# Editing an antibody Fv against LeuO

The target was the probable HTH-type transcriptional regulator LeuO from Salmonella enterica I.

Target sequence: MPEVKTEKPHLLDMGKPQLRMVDLNLLTVFDAVMQEQNITRAAHTLGMSQPAVSNAVARLKVMFNDELFVRYGRGIQPTARAFQLFGSVRQALQLGAK

Starting heavy (HC) and light (LC) chains, each numbered sequentially: VH: EVQLQQSGAELVRAGSSVKMSCKASGYTFTYSYMNWVKQRPGQGLEWIGYIIIGVGTPKYNEKFKGKTTLTVDKSSSTAYMQLRSLTSEDSAVYFCARQDAGTEGELPIYWGQGTTLTVSS VL: DIQMTQTTSSLSASLGDRVTISCRASQDIDKWLNWYQQKPDGTVKLLIYYASKLASGVPSRFSGSGSGTDYSLTISNLEQEDIATYFCQQTFDFPKTFGGGTKLEIK

Predicted structure:
């Protein structure tokens, strides 16, 4: 049943601190999308391609088991879950910015 | 239940600056988008920008970037808007409007009561 | 920027009337349109979002309709408390622009 890709019990098993450190770039994408409410504008702010930002968002949805962002006009609107996570994400980014 | 209380009316001289506040109160402090909107008589409503409460990075309507500075004080859940180099064109009512994340068929947007700014020469 | 036009700036009607307020966008906004009510004391609240969905706590005598560039707000069975100015706002793209407003008065 699981994919031949390995991480069936998911990165959500937060007993793996190295995965959190590796995921700081994903949290930076999360932050930019929250700020811009638009994938294309977030990509511009980050100096990334729009497909790269979309791929990062897809990984974030898996990591947090939520849609995180839904279509709203030409852009996006965060879910309640995304807002609940935002404080922890901002705190993690502040600590990781050393 | 979120309620927004804005600071009182201001009468200020042209060339000066003013800083007005919008304080959120209610159950739990949560992250949200705090928008600011300008209303001049006969000119309708103009969106100025927003800031995420608790974070502090603003996004501006390009029209207002040189005029306004949006900030927040996380500890008091208060958003601020500063207007500088005031002219008569800045005389207006300014609203804060908080957009929370919606659930199931909701779009929760809450408006403050507005702050009237009068700029005199 | 997307321009929003409310061609009627003021409107007089009698209690019990059915009133329709129009709003036109300069381009297709795919129903990403909100309606707001501003009472005479200046307080503002959301009435309608996504062109036709009622916001929480809004009486069912308010309804919204439209698509593409043309939208309307309808108030059936007009009541004294409905004296207000009504604004549309497109939420399709930044900056999220407003119409000029329509002031509703009771005869």
């Amino acid at each position: 049943m699981p994919e031949v890709k390995t991480e069936k019990p998911h990165l959500l098993d937060m007993g793996k601190p190295q995965l959190r450190m590796v995921d700081l770039n994903l949290l930076t994408v999360f932050d930019a999308v929250m700020q811009e409410q638009n994938i294309t504008r977030a990509a511009h702010t980050l100096g990334m391609s729009q497909p790269a930002v979309s791929n990062a968002v897809a990984r974030l949805k898996v990591m947090f088991n939520d849609e995180l962002f839904v279509r709203y006009g030409r852009g996006i609107q965060p879910t309640a879950r995304a807002f609940q996570l935002f404080g922890s994400v901002r705190q993690a980014l502040q600590l990781g910015a050393k | 239940e979120v309620q927004l209380q804005q600071s009182g009316a201001e009468l200020v001289r042209a060339g000066s600056s003013v800083k007005m506040s919008c304080k959120a109160s209610g159950y739990t402090f949560t992250y949200s988008y705090m928008n600011w909107v300008k209303q001049r008589p006969g000119q309708g409503l103009e969106w100025i920008g927003y800031i995420i409460i608790g974070v502090g990075t603003p996004k501006y309507n390009e029209k207002f970037k040189g005029k306004t500075t949006l900030t927040v004080d996380k500890s008091s859940s208060t958003a601020y808007m500063q207007l500088r180099s005031l002219t008569s064109e800045d005389s207006a009512v300014y609203f804060c409007a908080r957009q929370d994340a919606g659930t199931e068929g909701e779009l929760p947007i809450y408006w403050g009561q507005g702050t009237t700014l009068t700029v005199s020469s | 920027d997307i321009q929003m036009t409310q061609t009627t700036s003021s409107l007089s009607a009698s209690l019990g009337d059915r009133v329709t307020i129009s709003c036109r966008a300069s381009q297709d906004i795919d129903k990403w349109l909100n309606w707001y009510q501003q009472k005479p004391d200046g307080t503002v609240k959301l009435l309608i979002y996504y062109a036709s969905k009622l916001a929480s706590g809004v009486p069912s005598r308010f309804s919204g309709s439209g698509s593409g560039t043309d939208y309307s707000l309808t108030i059936s069975n007009l009541e004294q408390e409905d004296i207000a100015t009504y604004f549309c706002q497109q939420t399709f793209d930044f900056p999220k622009t407003f119409g000029g407003g329509t002031k509703l008065e009771i005869k």

All structures and outcomes were computed: a prediction, not an assay, settled each comparison.

## The heavy-chain loops and their light-chain neighbours

The first variant, HC G102T with LC W32E, outperformed the start in silico. HC Gly102 in CDR-H3 had no stable contact, whereas threonine packed against target Val70, Gln77 and Thr79 and formed a backbone-to-backbone hydrogen bond with target Pro78. In CDR-L1, LC Trp32 had rested on target Tyr72 and Gly73, and glutamate only grazed that area. The new CDR-H3 contacts offered a plausible explanation, though neither edit was isolated. Both were carried forward.

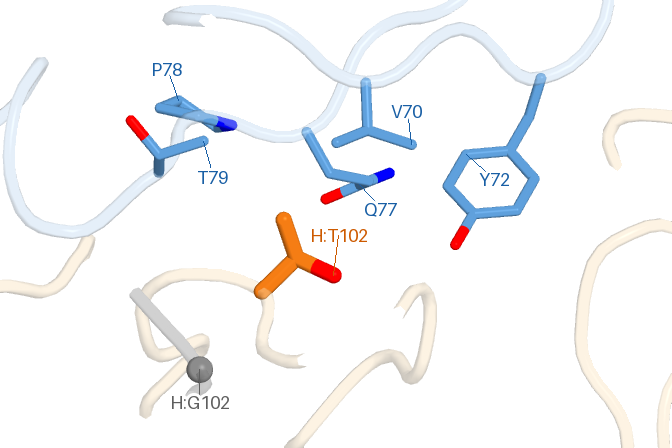
HC G102T beside target Val70, Gln77, Pro78 and Thr79, with the old side chain gray, the new one orange and target residues blue. Dashes in these pictures mark polar contacts in a single prediction; some don't hold up in repeat predictions, and the text doesn't count them.

Combining HC V55E, K59Y and G105Y made predicted binding far weaker. In CDR-H2, HC Val55 had touched target Phe86 and Arg90, and HC Lys59 had formed a salt bridge with target Glu36, which tyrosine cannot make. The HC Gly105 backbone had hydrogen-bonded to target Tyr72. The variant could not be placed reliably, so the cause stayed open.

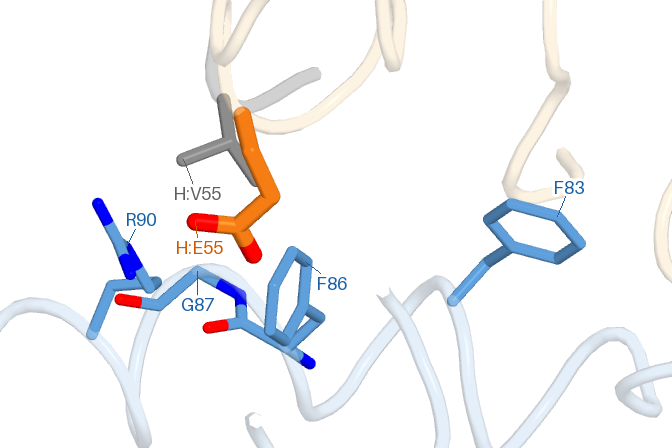
HC V55E overlaid on the earlier pose, near target Phe86 and Arg90.

HC Y33D with HC G105S came out far behind in the prediction, with no dependable binding mode. HC Tyr33 in CDR-H1 had hydrogen-bonded to the target Met34 backbone while lying against target Gln37, Pro78 and Phe83. Aspartate was probably too short and polar to do both jobs.

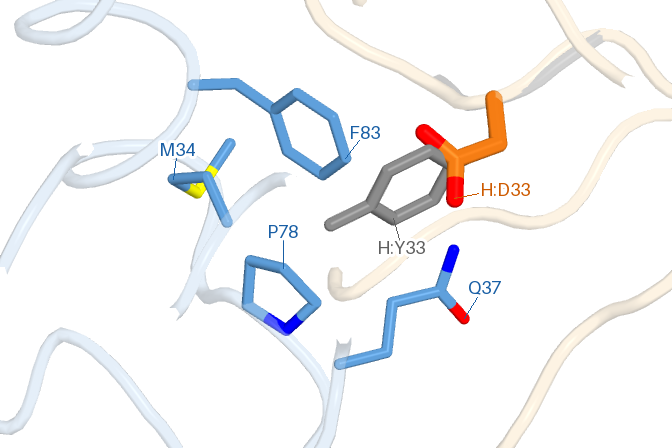
HC Y33D overlaid on the earlier pose, among target Met34, Gln37, Pro78 and Phe83.

With HC T102P and the framework edit LC Y49F, the modelled interface deteriorated sharply. Proline still touched target Val70 and Gln77 but lost Thr79 and the hydrogen bond to Pro78, plausibly because it has no backbone NH to donate. LC position 49 only brushed target Tyr72 with either ring.

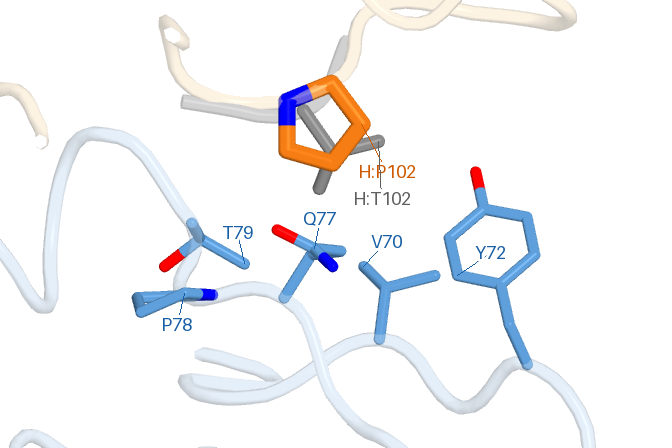
HC T102P beside target Val70, Gln77, Pro78 and Thr79.

HC T102V plus LC D30G left predicted binding about the same. Valine, branched like threonine, kept the same packing and backbone bond, suggesting that the hydroxyl was dispensable. LC Asp30's salt bridge to target Arg74 disappeared without evident net cost. Neither edit was kept.

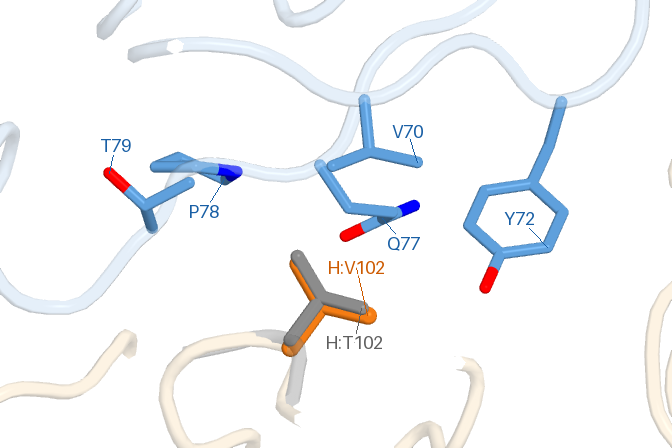
HC T102V beside target Val70, Gln77, Pro78 and Thr79.

## CDR-L3 and the target's arginines

A variant carrying HC Y31D, LC F92D and LC D93G came out ahead in the prediction. LC Phe92 had leaned on target Arg74. Aspartate instead paired with that arginine's charge and hydrogen-bonded to target Asn38, keeping the backbone bond to target Arg41. LC Asp28 also engaged target Arg74, and HC Gln99 bonded to target Gln37.

There were costs: LC Gly93 gave up a salt bridge to target Arg41, and HC Asp31 retained target Phe83 but lost Ala80 and Gln84. Better charge matching may have outweighed them. All three edits entered the best design so far.

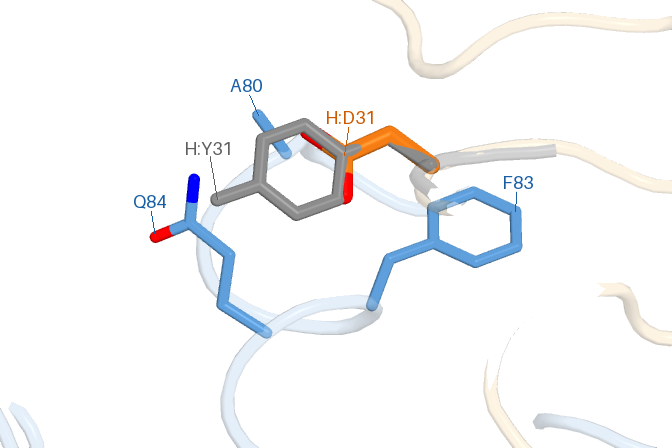
HC Y31D near target Ala80, Phe83 and Gln84.

Predicted binding was far weaker after LC E32T, K53E and D92F. The first edit removed a hydrogen bond to the target Gly75 backbone, and the second removed packing against target Tyr72. Phenylalanine at LC 92 made a backbone bond to target Asn38 but lost the links to target Arg41 and Arg74. Removing two acids from this basic region probably contributed.

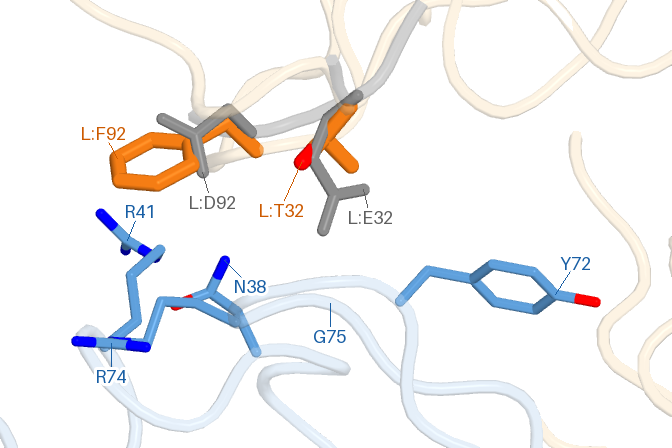
LC D92F and E32T near target Asn38, Arg41, Arg74 and Gly75.

## Around target Phe83 and Tyr72

HC S32L with HC L107T underperformed heavily in silico and yielded no trustworthy complex. HC Ser32 had only skimmed target Phe83, while HC Leu107 had packed against target Gln77. A larger residue at 32 might have crowded CDR-H1, or threonine might have fallen short at 107.

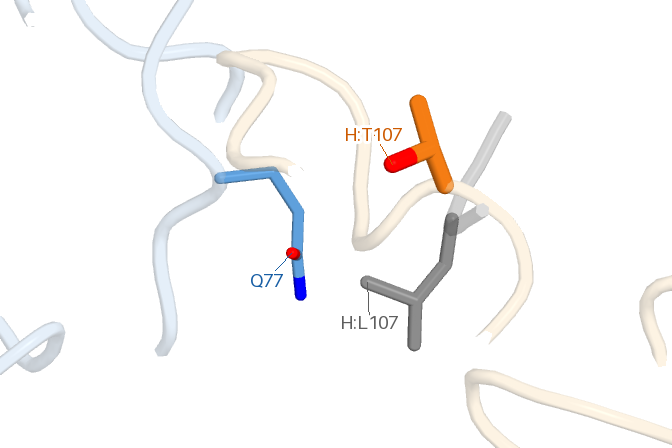
HC L107T overlaid on the earlier pose, beside target Gln77.

The pair HC S32P and Y33G fell far behind in the prediction, and its placement was uncertain. Glycine removed the whole side chain that had reached target Met34, Gln37, Pro78 and Phe83, and the adjacent proline may also have reshaped the loop.

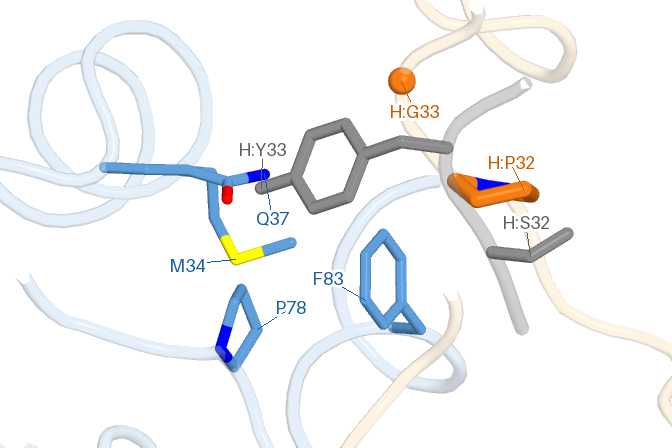
HC Y33G and S32P near target Met34, Gln37, Pro78 and Phe83.

HC L107F and LC D30E came out level in the prediction and were not adopted. HC position 107 exchanged packing on target Gln77 for Tyr72. LC Glu30 gained a salt bridge to target Arg74 as LC Asp28 lost its own, so contacts seemed mainly to be redistributed.

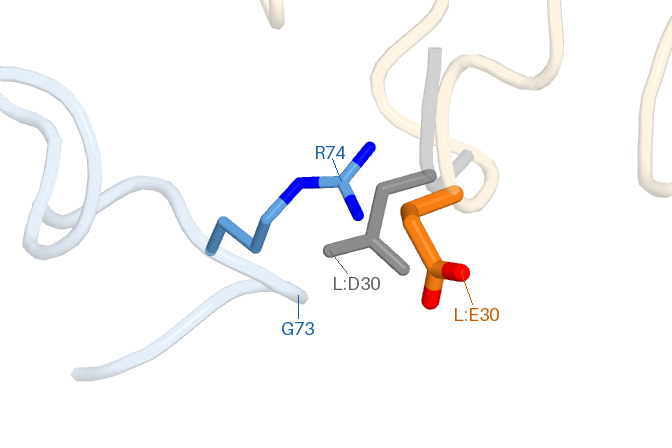
LC D30E beside target Gly73 and Arg74.

Together, HC S32I, HC G105D and LC D92G made predicted binding much weaker, leaving no reliable structure. Glycine removed the LC carboxylate that had engaged target Asn38 and Arg74. The HC edits added bulk near target Phe83 and charge near target Tyr72, so any of the three could have contributed.

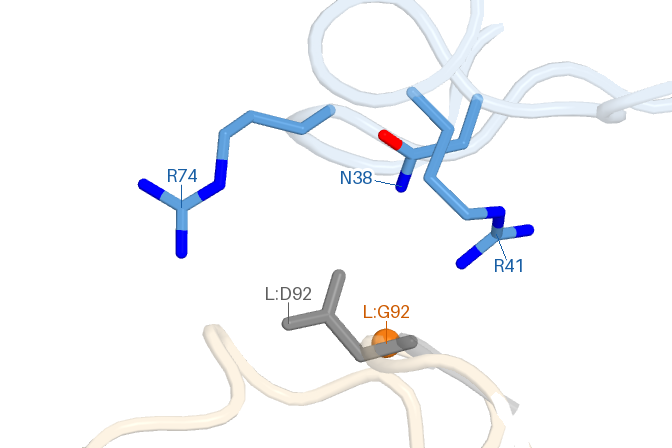
LC D92G near target Asn38, Arg41 and Arg74.

The modelled interface held steady with HC V55S and T102V, and neither was retained. HC Ser55 still touched target Phe86. HC Val102 kept the backbone bond to target Pro78 while trading target Thr79 for Tyr72, again suggesting that shape and backbone mattered more than the hydroxyl.

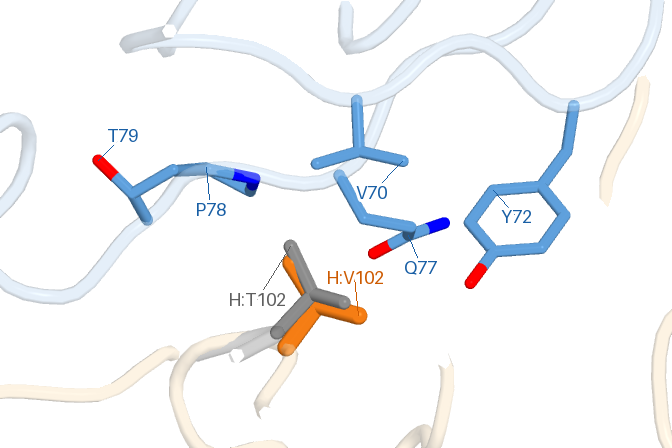
HC T102V beside target Val70, Tyr72, Gln77 and Pro78.

HC D31Q with HC Y33H underperformed by a wide margin in silico, and no convincing pose emerged. Both original residues had contacted target Phe83. Histidine is aromatic but shorter than tyrosine, and perhaps could not reach the target Met34 backbone.

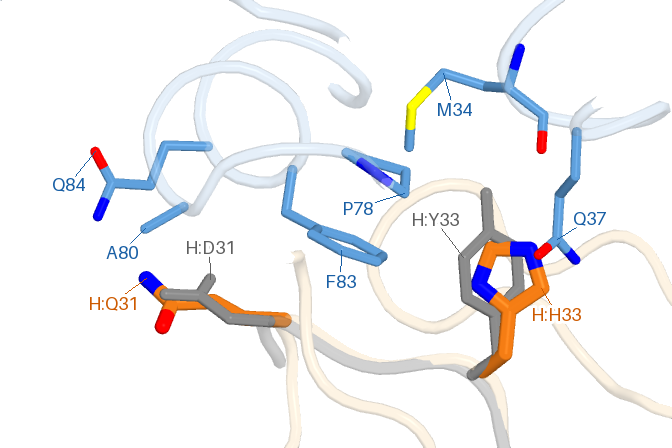
HC Y33H and D31Q overlaid on the earlier pose, near target Met34, Pro78, Phe83 and Gln84.

## Target Gln35, Glu36 and the surrounding surface

With HC Y50F and LC F94K, the modelled interface improved. In CDR-H2, losing the hydroxyl replaced a hydrogen bond to the target Gln35 backbone with packing against that residue. LC Phe94 had touched target Glu36 and Arg41, whereas lysine touched only Arg41. Elsewhere, HC Asp31 gained a hydrogen bond to target Gln84, and the LC Asp92 backbone gained one to target Asn38. Contacts at the edited sites did not explain the gain. Both edits joined the best design so far.

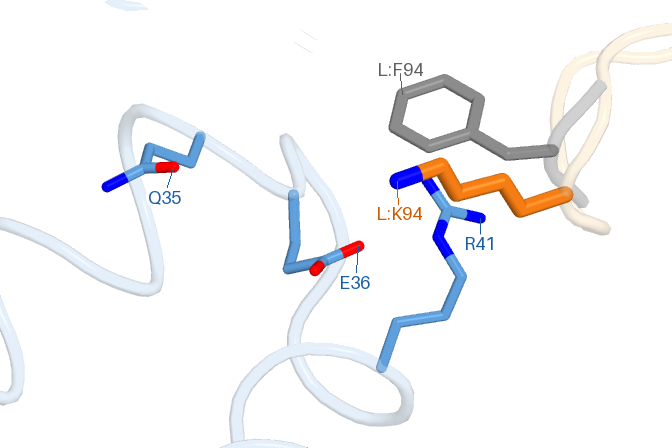
LC F94K near target Gln35, Glu36 and Arg41.

HC S32Y plus HC L107I came out far behind in the prediction, without a credible docked arrangement. Tyrosine may have been too bulky where serine had just reached target Phe83, although isoleucine's different branching could also have disturbed packing against target Gln77.

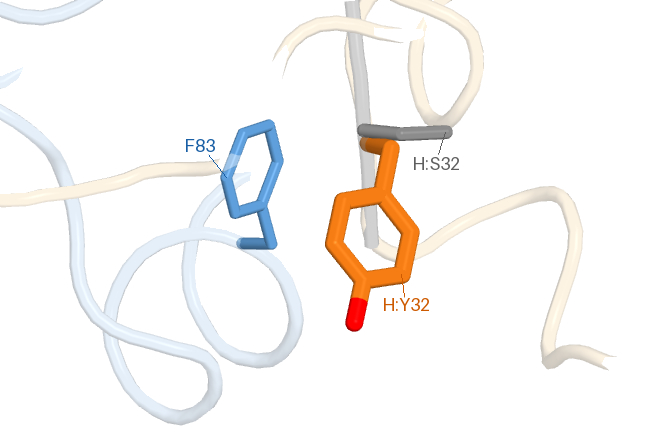
HC S32Y overlaid on the earlier pose, beside target Phe83.

After HC D31Y and LC D92L, predicted binding was weaker. HC Tyr31 regained packing against target Ala80 and Gln84 but lost the hydrogen bond to the latter. LC Leu92 kept only its backbone bond to target Arg41, and the salt bridges from LC positions 92 and 28 to target Arg74 vanished. Extra packing apparently could not replace those polar contacts.

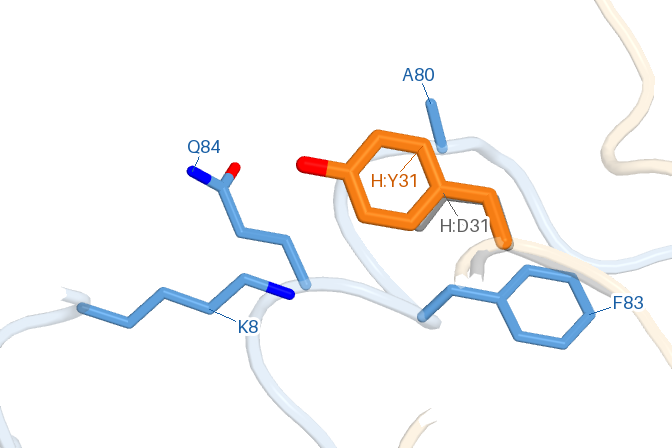
HC D31Y near target Ala80, Phe83 and Gln84, with the old binder overlaid on the new pose.

The variant with HC Y33N, HC K59I and LC I29R underperformed severely in silico and had no well-defined pose. It removed both the ring against target Phe83 and the charge paired with target Glu36. It also put a positive residue near target Arg74, and each change was a plausible liability.

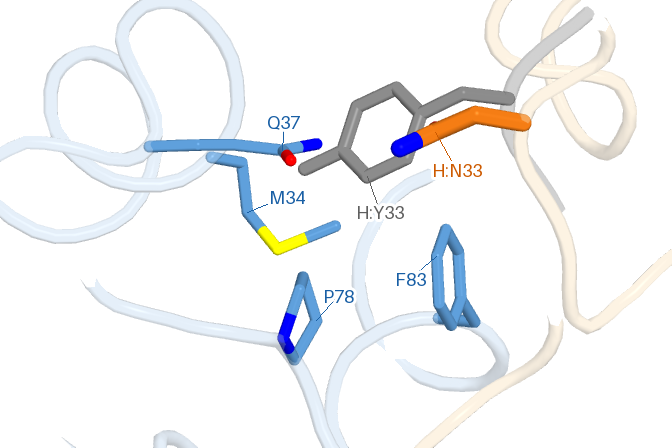
HC Y33N among target Met34, Gln37, Pro78 and Phe83.

HC F50S with HC G105N left predicted binding essentially unchanged, and neither was kept. Serine lost the packing against target Gln35, and asparagine lost the backbone bond to target Tyr72. New contacts, including HC Lys59 with target Gln35 and LC Glu32 with target Asn38, may have compensated.

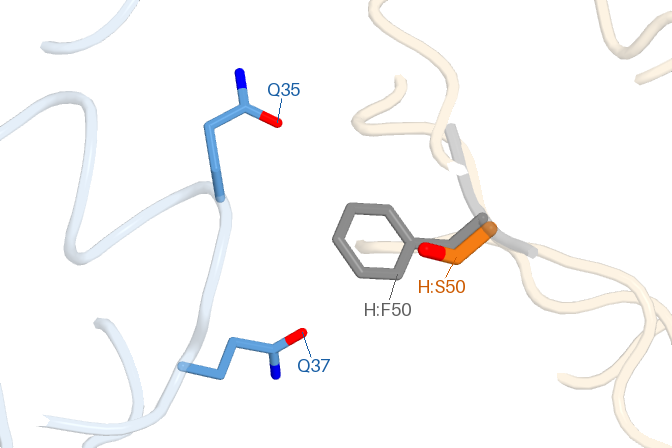
HC F50S near target Gln35 and Gln37.

## The whole interface

The best design overall carried HC Y31D, Y50F and G102T with LC W32E, F92D, D93G and F94K. Its predicted binding was far stronger than the start's, and its interface was modelled with confidence.

Final sequences: VH: EVQLQQSGAELVRAGSSVKMSCKASGYTFTDSYMNWVKQRPGQGLEWIGFIIIGVGTPKYNEKFKGKTTLTVDKSSSTAYMQLRSLTSEDSAVYFCARQDATTEGELPIYWGQGTTLTVSS VL: DIQMTQTTSSLSASLGDRVTISCRASQDIDKELNWYQQKPDGTVKLLIYYASKLASGVPSRFSGSGSGTDYSLTISNLEQEDIATYFCQQTDGKPKTFGGGTKLEIK

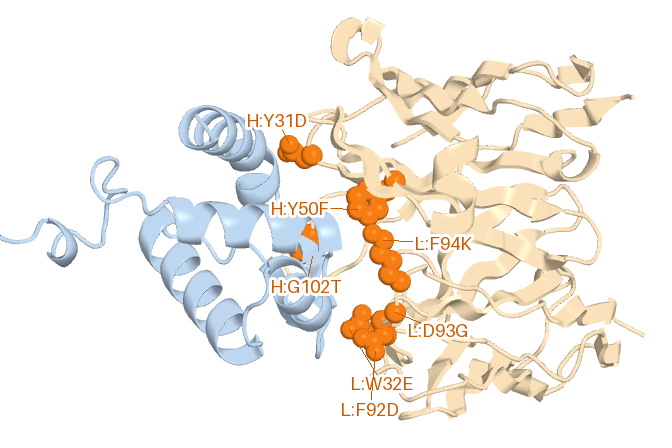
The final complex, with the target pale blue, the binder pale orange and side chains that differ from the start as orange spheres.

On the heavy chain, the predictions favored Tyr33, spanning target Met34, Gln37, Pro78 and Phe83, next to a small Ser32. Every variant that changed either fell far behind, though always with other edits present. At HC 102, they favored threonine or valine, able to pack against target Val70 and Gln77 while bonding to the Pro78 backbone. HC 50, 55, 105 and 107 each tolerated at least one substitution.

On the light chain, the predictions favored acidic residues around target Asn38, Arg74 and Gly75, notably LC Asp92, supported by LC Asp28 and Glu32. As far as combined edits could show, the things to avoid were proline at HC 102, bulk at HC 32, replacing HC Tyr33, removing the HC Lys59 charge opposite target Glu36, and losing the acid at LC 92.